The target was the enamine deaminase RidA (YjgF/YER057c/UK114 family) from Alphaproteobacteria.

Target sequence: MKQDFSRHEIDAPDAPRTTHRRYSQGIEIRNVSRTLYISGQIPVEADGARPSDFKAQARLAWRNVERQLAAAGMSLDDLVKVTVFLASYEYRDENAEVRFEIMGDRMVALSTVIAGPYDPAWLIEIEAIAAA

Starting nanobody, numbered sequentially along its chain: EVQLVESGGGLVQPGGSLRLSCAASGFTFKYWSASWVRQAPGKGLEWVSYIKYDGSEINYADSVKGRFTISRDNSKNTLYLQMNSLRAEDTASYYCARIDMETDEYDVWGQGTLVTVSS

A model of the two together, with the target as the first chain:
Amino acid sequence: MKQDFSRHEIDAPDAPRTTHRRYSQGIEIRNVSRTLYISGQIPVEADGARPSDFKAQARLAWRNVERQLAAAGMSLDDLVKVTVFLASYEYRDENAEVRFEIMGDRMVALSTVIAGPYDPAWLIEIEAIAAA
Amino acid sequence: EVQLVESGGGLVQPGGSLRLSCAASGFTFKYWSASWVRQAPGKGLEWVSYIKYDGSEINYADSVKGRFTISRDNSKNTLYLQMNSLRAEDTASYYCARIDMETDEYDVWGQGTLVTVSS
């Protein structure tokens, strides 16, 4: 008999606790039928256009994540792990706000790292893992 | 520039009331949870109250439960603390503080507003 897909937030009692964070320390998934690995999405349109403003770049990178999900018949609800690469520490607030704008109350395992994306004009790059 | 500015402090008699305001600017306040924290003269910081970004979760320190009410108006980018039945022990500088949604730490603080409860 086939068991249903499920996901569970993990927050170890003997590690630093998450009280007001807007992400999970871990996401456990069970009875997964398929997994999608999304390469780092850059803030560039298919025609090569790239906005200069950080929030516009962040929204575009997230839109490119959504485009990859849609191509696989998935949505933001299927995300389990997200890694965000920021070009500079100065973008922390705007990054958090855009992520909340797009993800709302969806909980994922998250890493945010200050590390220059391959091209210095890219202020943000987002890679992700989805499961269903 | 990311900023929190408290106002509404002053001198009040025991049993009196005050309403503190905290004006937020330079960021989108409605996405950020916040707290009131106080510091009595010569003492350390004491957490007073917490409110979630959407107002759906509110907590109080035992020392203020039933007397203080935290609220927020996201359309005005303002956090409030209604303080009733004030006591001498409530004398302190009151700070509003933003909670960093990545680290769960207070990352932006106001300058504070002084509340003095005295006869």

All structures and changes in binding described here were predicted by computation, not observed in experiments.

## Design 1: I99P

The binder's Ile99, in CDR3, rested against His20 in a target loop and was replaced by proline. With I99P, the complex was predicted to stay about as stable as before, and the starting design remained the running best. Proline still lay against His20, while contacts elsewhere were both gained and lost, perhaps cancelling out.

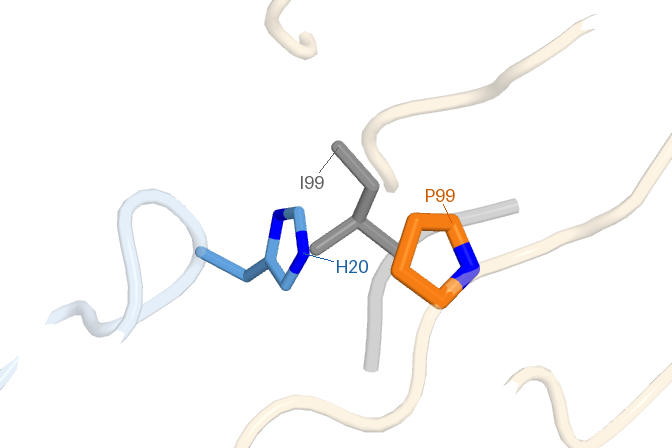
I99P beside target His20, with the old side chain in gray, the new one in orange and the target in blue. Here and below, any dashes link polar atoms that lie close in one sampled model; a bond that most other predictions lack is treated as absent in the text.

## Design 2: Y31K

Tyr31, in the binder's CDR1, lay against the target's helical residues Glu97, Phe100 and Glu101. Compared with the running best, Y31K produced looser predicted binding. The complex could not be modelled reliably. Although lysine might complement the glutamates, its flexible chain was probably a poor replacement for a broad aromatic ring.

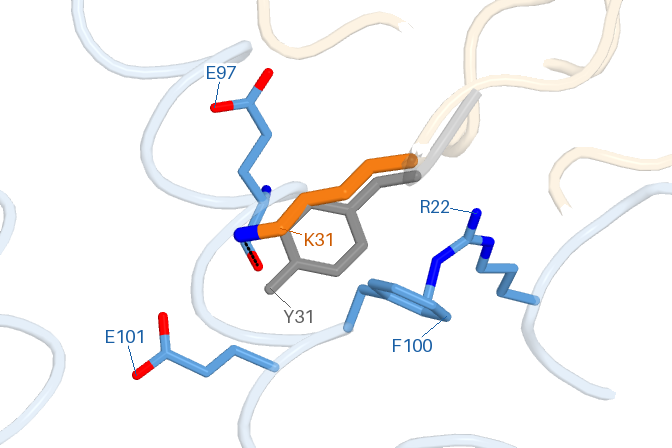
Y31K with target Arg22, Glu97, Phe100 and Glu101.

## Design 3: Y31L and R98G

Leucine replaced Tyr31 on the same helical patch, and glycine replaced CDR3's Arg98, which formed a salt bridge with target Asp93. Taken together, the substitutions appeared to strongly disfavor binding in the model. No dependable binding arrangement emerged. Losing the ring, losing the charge pair or loosening the loop could each have contributed.

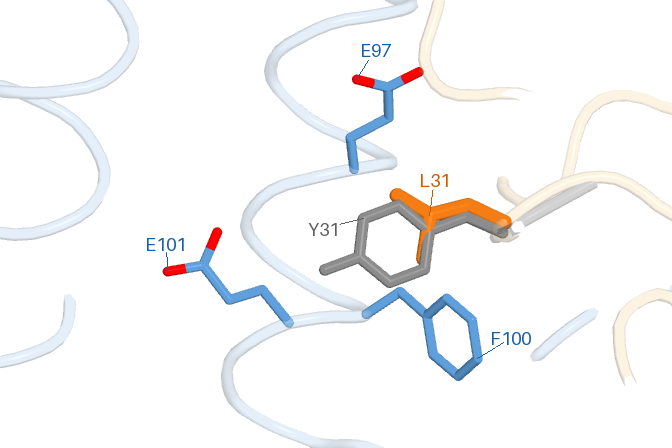
Y31L laid onto the earlier design's pose, with target Glu97, Phe100 and Glu101.

## Design 4: M101V

Met101, in CDR3, touched target Arg22 and Ala96, and its backbone was hydrogen-bonded to that of Arg22. The computed verdict on M101V was neutral, and it was not kept. Valine gave up those contacts and met target Phe100, which the binder's Tyr53 no longer touched. The new hydrophobic contact may have offset the losses.

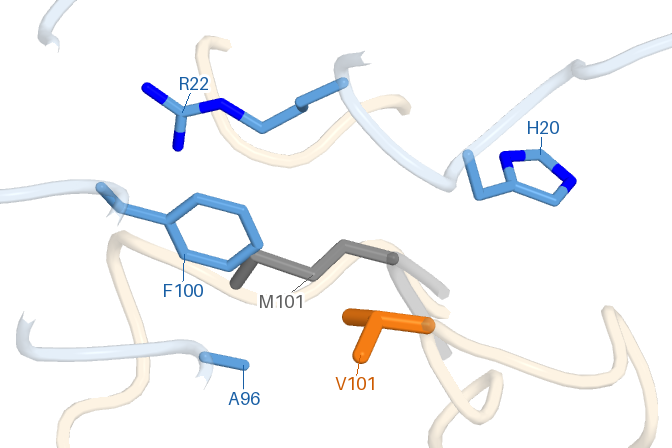
M101V with target His20, Arg22, Ala96 and Phe100.

## Design 5: D107S

Asp107, in CDR3, held its negative charge close to target Asp93. The binder with D107S was predicted to outbind the running best and took its place. Serine made no lasting target contact, so relief of charge repulsion was the likely benefit. Elsewhere, Tyr31 gained a backbone hydrogen bond to target Arg22, while Tyr53 and Met101 lost contact with target Phe100 and Ala96, respectively.

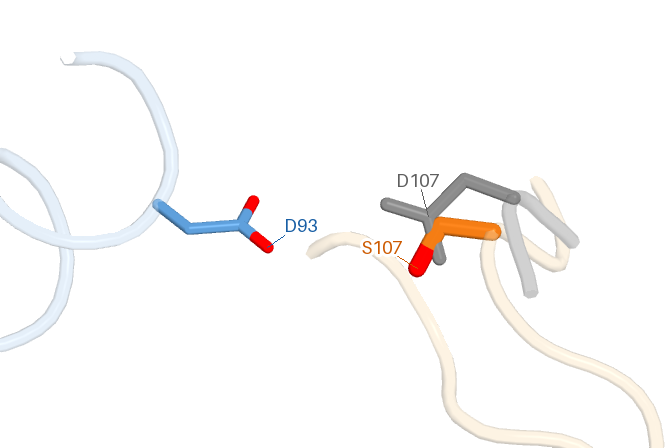
D107S with target Asp93.

## Design 6: M101V

With Ser107 in place, Met101 touched target His20, Arg22 and Phe100 and kept its backbone bond to Arg22. Under M101V, the modelled interaction was essentially unaffected, and methionine stayed. Valine touched only Phe100, and the binder's Tyr31, Tyr53 and Glu102 lost hydrogen bonds to the target. The contacts did not explain why these losses cost so little.

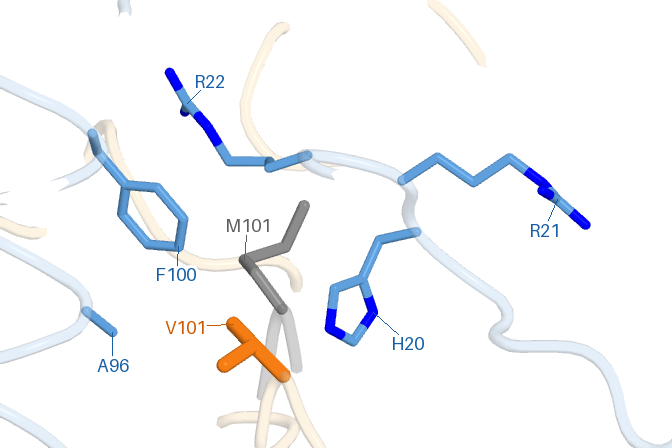
M101V with target His20, Arg21, Arg22, Ala96 and Phe100.

## Design 7: Y31H

Histidine replaced Tyr31, which now combined its packing against target Glu97, Phe100 and Glu101 with a backbone bond to Arg22. Owing to Y31H, the predicted complex weakened greatly. The binder could not be placed with confidence. A smaller, more polar ring probably covered the patch poorly, suggesting that aromatic character alone was insufficient.

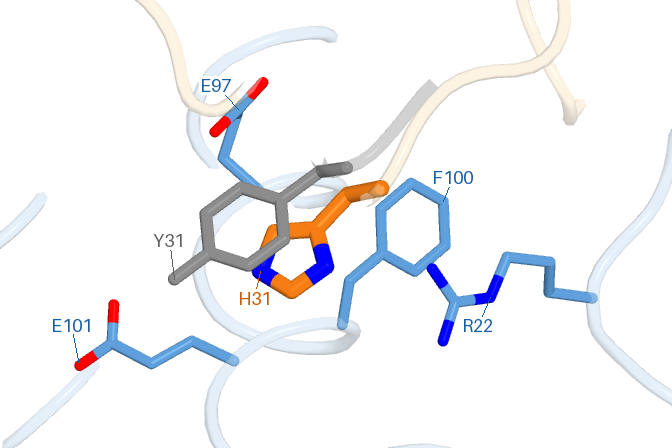
Y31H with target Arg22, Glu97, Phe100 and Glu101.

## Design 8: Y50H

Tyr50, in CDR2, leaned on target His20. Compared with the running best, Y50H produced roughly equivalent predicted binding and was not adopted. Histidine preserved the contact, so either ring seemed adequate here. The binder's Ser33 and Glu102 gained packing against target His20 and Tyr23, respectively, possibly balancing lost hydrogen bonds to target Arg22 and Thr112.

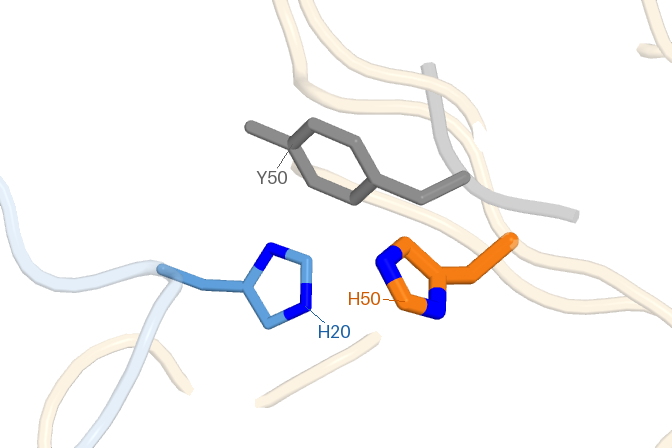
Y50H with target His20.

## Design 9: D104R

Asp104, in CDR3, hydrogen-bonded to the backbone of target Thr19 and His20 and lay against His20 and Arg21. Taken on its own, D104R appeared to disfavor binding in the model. Arginine reached along target Pro16, Arg17, Thr18 and His20, bonding to the Arg17 backbone. Met101 regained target Ala96 but lost its backbone bond to Arg22, and Tyr53 lost its bond to target Asp105. The long, positive side chain may have unsettled the fit against this arginine-rich stretch.

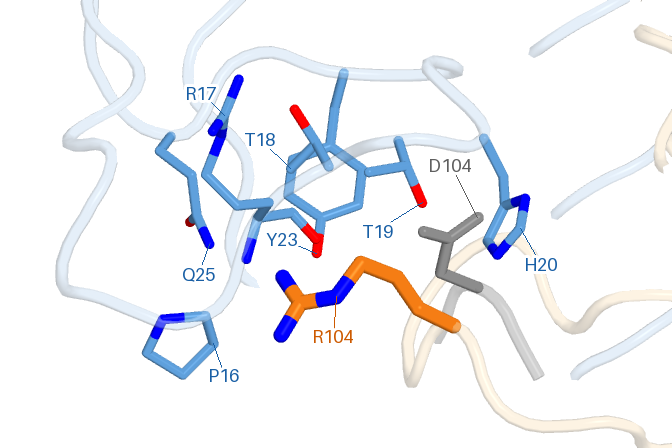
D104R with target Pro16, Arg17, Thr18, Thr19 and His20.

## Design 10: D104S

Serine next replaced Asp104, with its contacts along target Thr19, His20 and Arg21. For D104S, the predicted verdict was neutral, leaving the running best unchanged. Serine retained only the hydrogen bond to the Thr19 backbone, which suggested that aspartate's other contacts brought little net benefit.

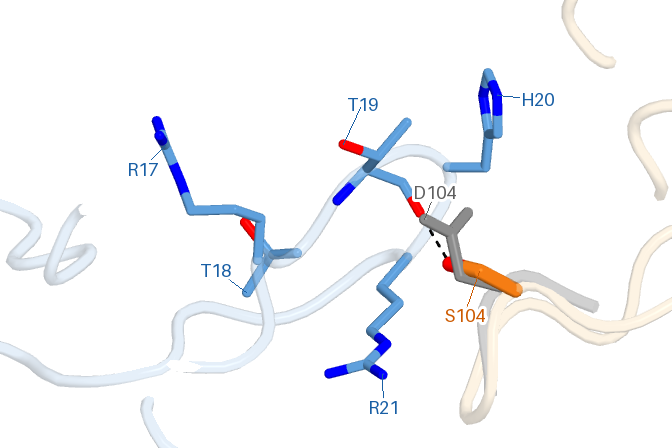
D104S with target Arg17, Thr18, Thr19, His20 and Arg21.

## Design 11: E102D and D104G

Glu102, in CDR3, formed a salt bridge with target Arg99, a hydrogen bond to Thr112 and a backbone bond to Tyr23. It was shortened to aspartate, while Asp104, against the target loop, became glycine. The binder with both substitutions outbound the running best in the prediction, and both were carried forward.

Asp102 kept the links to Arg99 and Tyr23 but not Thr112. Gly104 only grazed target Thr19 and Arg21, and the binder's Trp32 gained contact with target Phe100. A shorter acid and a more pliable backbone may have let CDR3 settle better, but neither substitution could be credited alone.

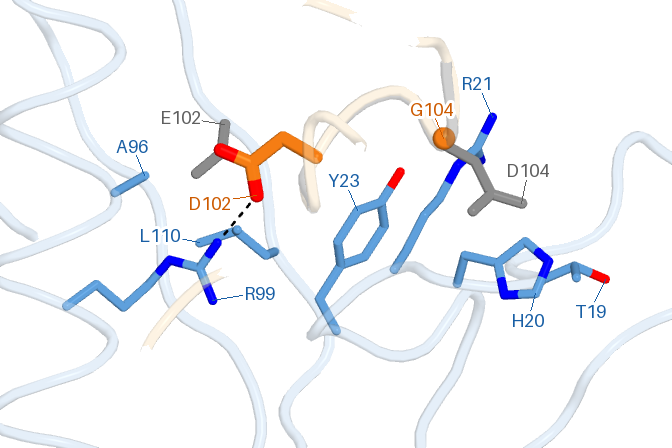
E102D and D104G with target Thr19, His20, Arg21, Tyr23 and Arg99.

## Design 12: K52R

Lys52, in CDR2, had no persistent partner on the target. Under K52R, the interaction was predicted to be largely unaffected, and lysine was retained. Arginine just brushed target Asp105, apparently too lightly for a useful charge pair, while Ile99 lost contact with target His20.

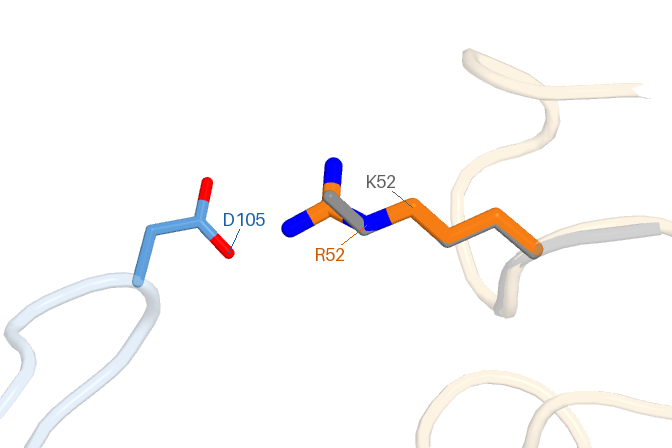
K52R with target Asp105.

## Design 13: T103I

Thr103, in CDR3, used its backbone to hydrogen-bond with target Arg21. With T103I, the modelled complex held about as well as before, and the running best stood. Isoleucine made the same bond, consistent with a contact that depended little on the side chain.

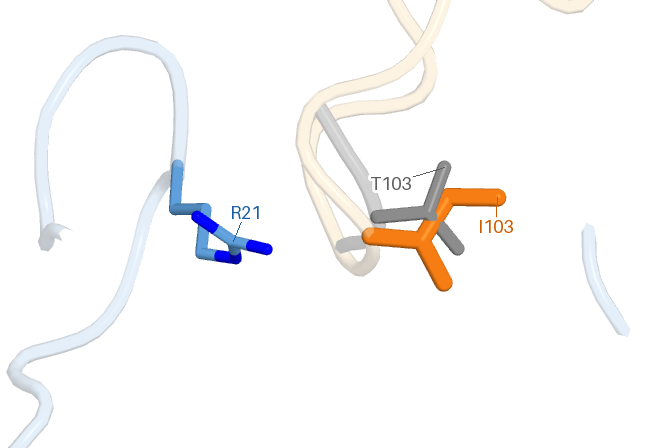
T103I with target Arg21.

## Design 14: Y31T and D54G

Threonine replaced Tyr31, which still engaged target Arg22, Glu97, Phe100 and Glu101. Glycine replaced CDR2's Asp54, which sat near the like charge of target Asp105. Compared with the running best, the pair produced far looser predicted binding.

Thr31 touched only Phe100, and Gly54 had no stable contact. Trp32 also lost target Phe100, although Met101 gained Ala96. Given the earlier results at position 31, loss of the ring was the likelier cause, but a cost from glycine could not be excluded.

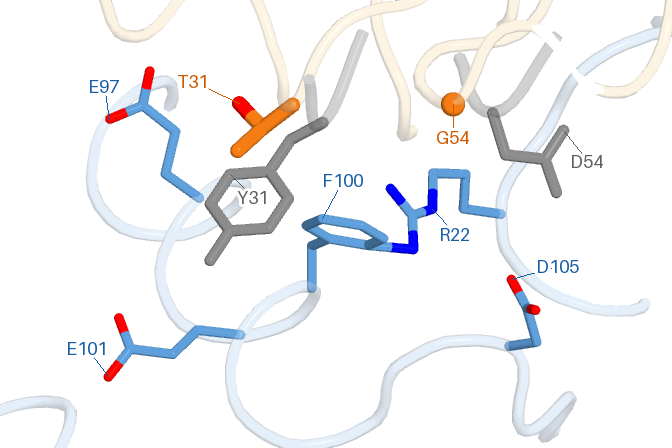
Y31T and D54G with target Arg22, Glu97, Phe100, Glu101 and Asp105.

## Design 15: D54E and D102E

Glutamate replaced both Asp54, near target Asp105, and Asp102, which bonded to target Tyr23 and Arg99. Taken together, the substitutions appeared neutral for computed binding, and neither was kept. Glu54 still faced a like charge, while Glu102 kept its partners and recovered the bond to target Thr112. Either acid seemed workable at 102, although opposing effects of the two substitutions remained possible.

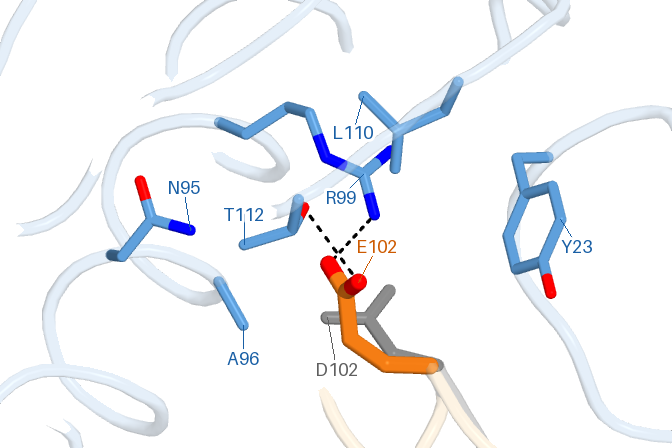
D102E with target Tyr23, Asn95, Ala96, Arg99, Leu110 and Thr112.

## Design 16: M101V

In the running best, now carrying Asp102 and Gly104, Met101 touched target Arg22 and Phe100 and paired its backbone with that of Arg22. The predicted verdict on M101V was a loss. Valine kept only Phe100, Trp32 lost its own contact with that residue, and Asp102 lost its salt bridge to target Arg99. Since valine had been tolerated earlier, the altered CDR3 may have been less able to accommodate a side chain branched so near the backbone.

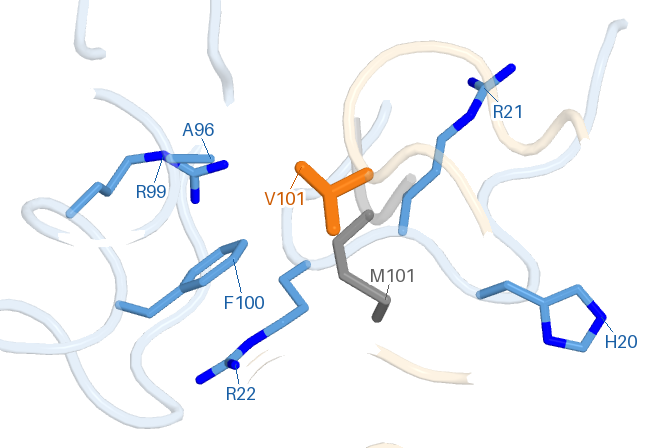
M101V with target Arg22, Ala96, Arg99 and Phe100.

## Design 17: Y31W

Tryptophan replaced Tyr31 among target Arg22, Glu97, Phe100 and Glu101. The binder with Y31W was predicted to underperform the running best. Tryptophan kept the same packing partners and the backbone bond to Arg22, so the contacts did not account for the decline. The larger ring may have fitted less closely.

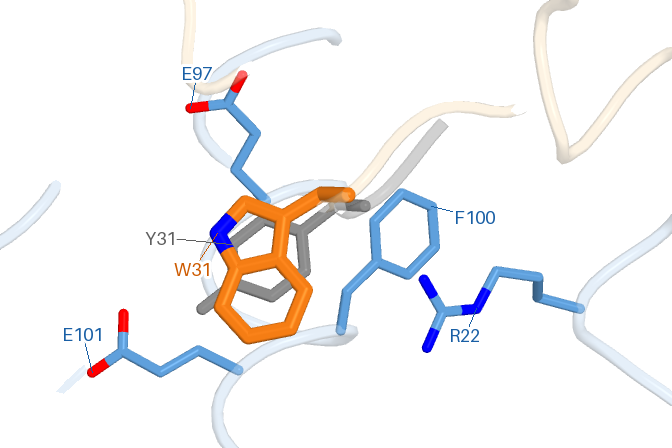
Y31W with target Arg22, Glu97, Phe100 and Glu101.

## Design 18: S33D

Ser33, in CDR1, made no consistent contact with the target. Under S33D, the predicted interaction was favored, and this design became the running best. Aspartate formed a salt bridge with target Arg22, while Tyr53 regained target Phe100, Met101 regained Ala96, and Trp32 lost Phe100. The gain probably came from giving Arg22, already held by neighboring binder residues, an opposite charge to pair with.

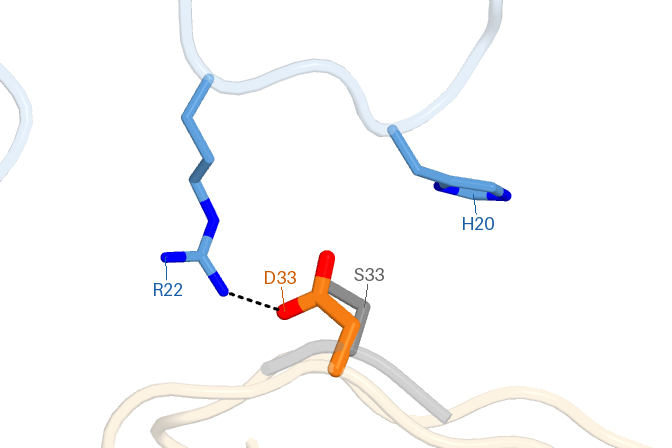
S33D with target His20 and Arg22.

## What the predictions favored

The best design overall carried S33D, E102D, D104G and D107S. Its interface was modelled with confidence, and it was predicted to bind far better than the starting nanobody.

Final sequence: EVQLVESGGGLVQPGGSLRLSCAASGFTFKYWDASWVRQAPGKGLEWVSYIKYDGSEINYADSVKGRFTISRDNSKNTLYLQMNSLRAEDTASYYCARIDMDTGEYSVWGQGTLVTVSS

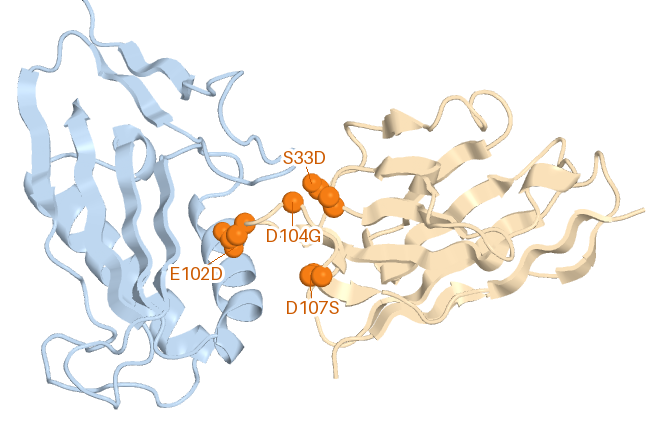
The whole final complex, with the target in pale blue, the binder in pale orange and the side chains that differ from the start as orange spheres.

On the target's helical surface, the predictions favored tyrosine at binder position 31, against Glu97, Phe100 and Glu101. Every design that replaced it fared worse. The binder's Thr28 and Trp32 also bonded to Glu97, and Arg98 paired with target Asp93, though none of these was tested alone.

Around the target's arginines, the predictions favored aspartate at 33 for Arg22 and an acid at 102 for Arg99. Methionine at 101 linked target Arg22 to Ala96 and Phe100, and was preferred to valine once Asp102 and Gly104 were present. A small residue suited 104, and neutral serine suited 107. Positions 50, 52, 99 and 103 tolerated the substitutions tried without benefit.

The predictions argued against replacing Tyr31, placing arginine at 104, or leaving a negative charge at 107 beside target Asp93.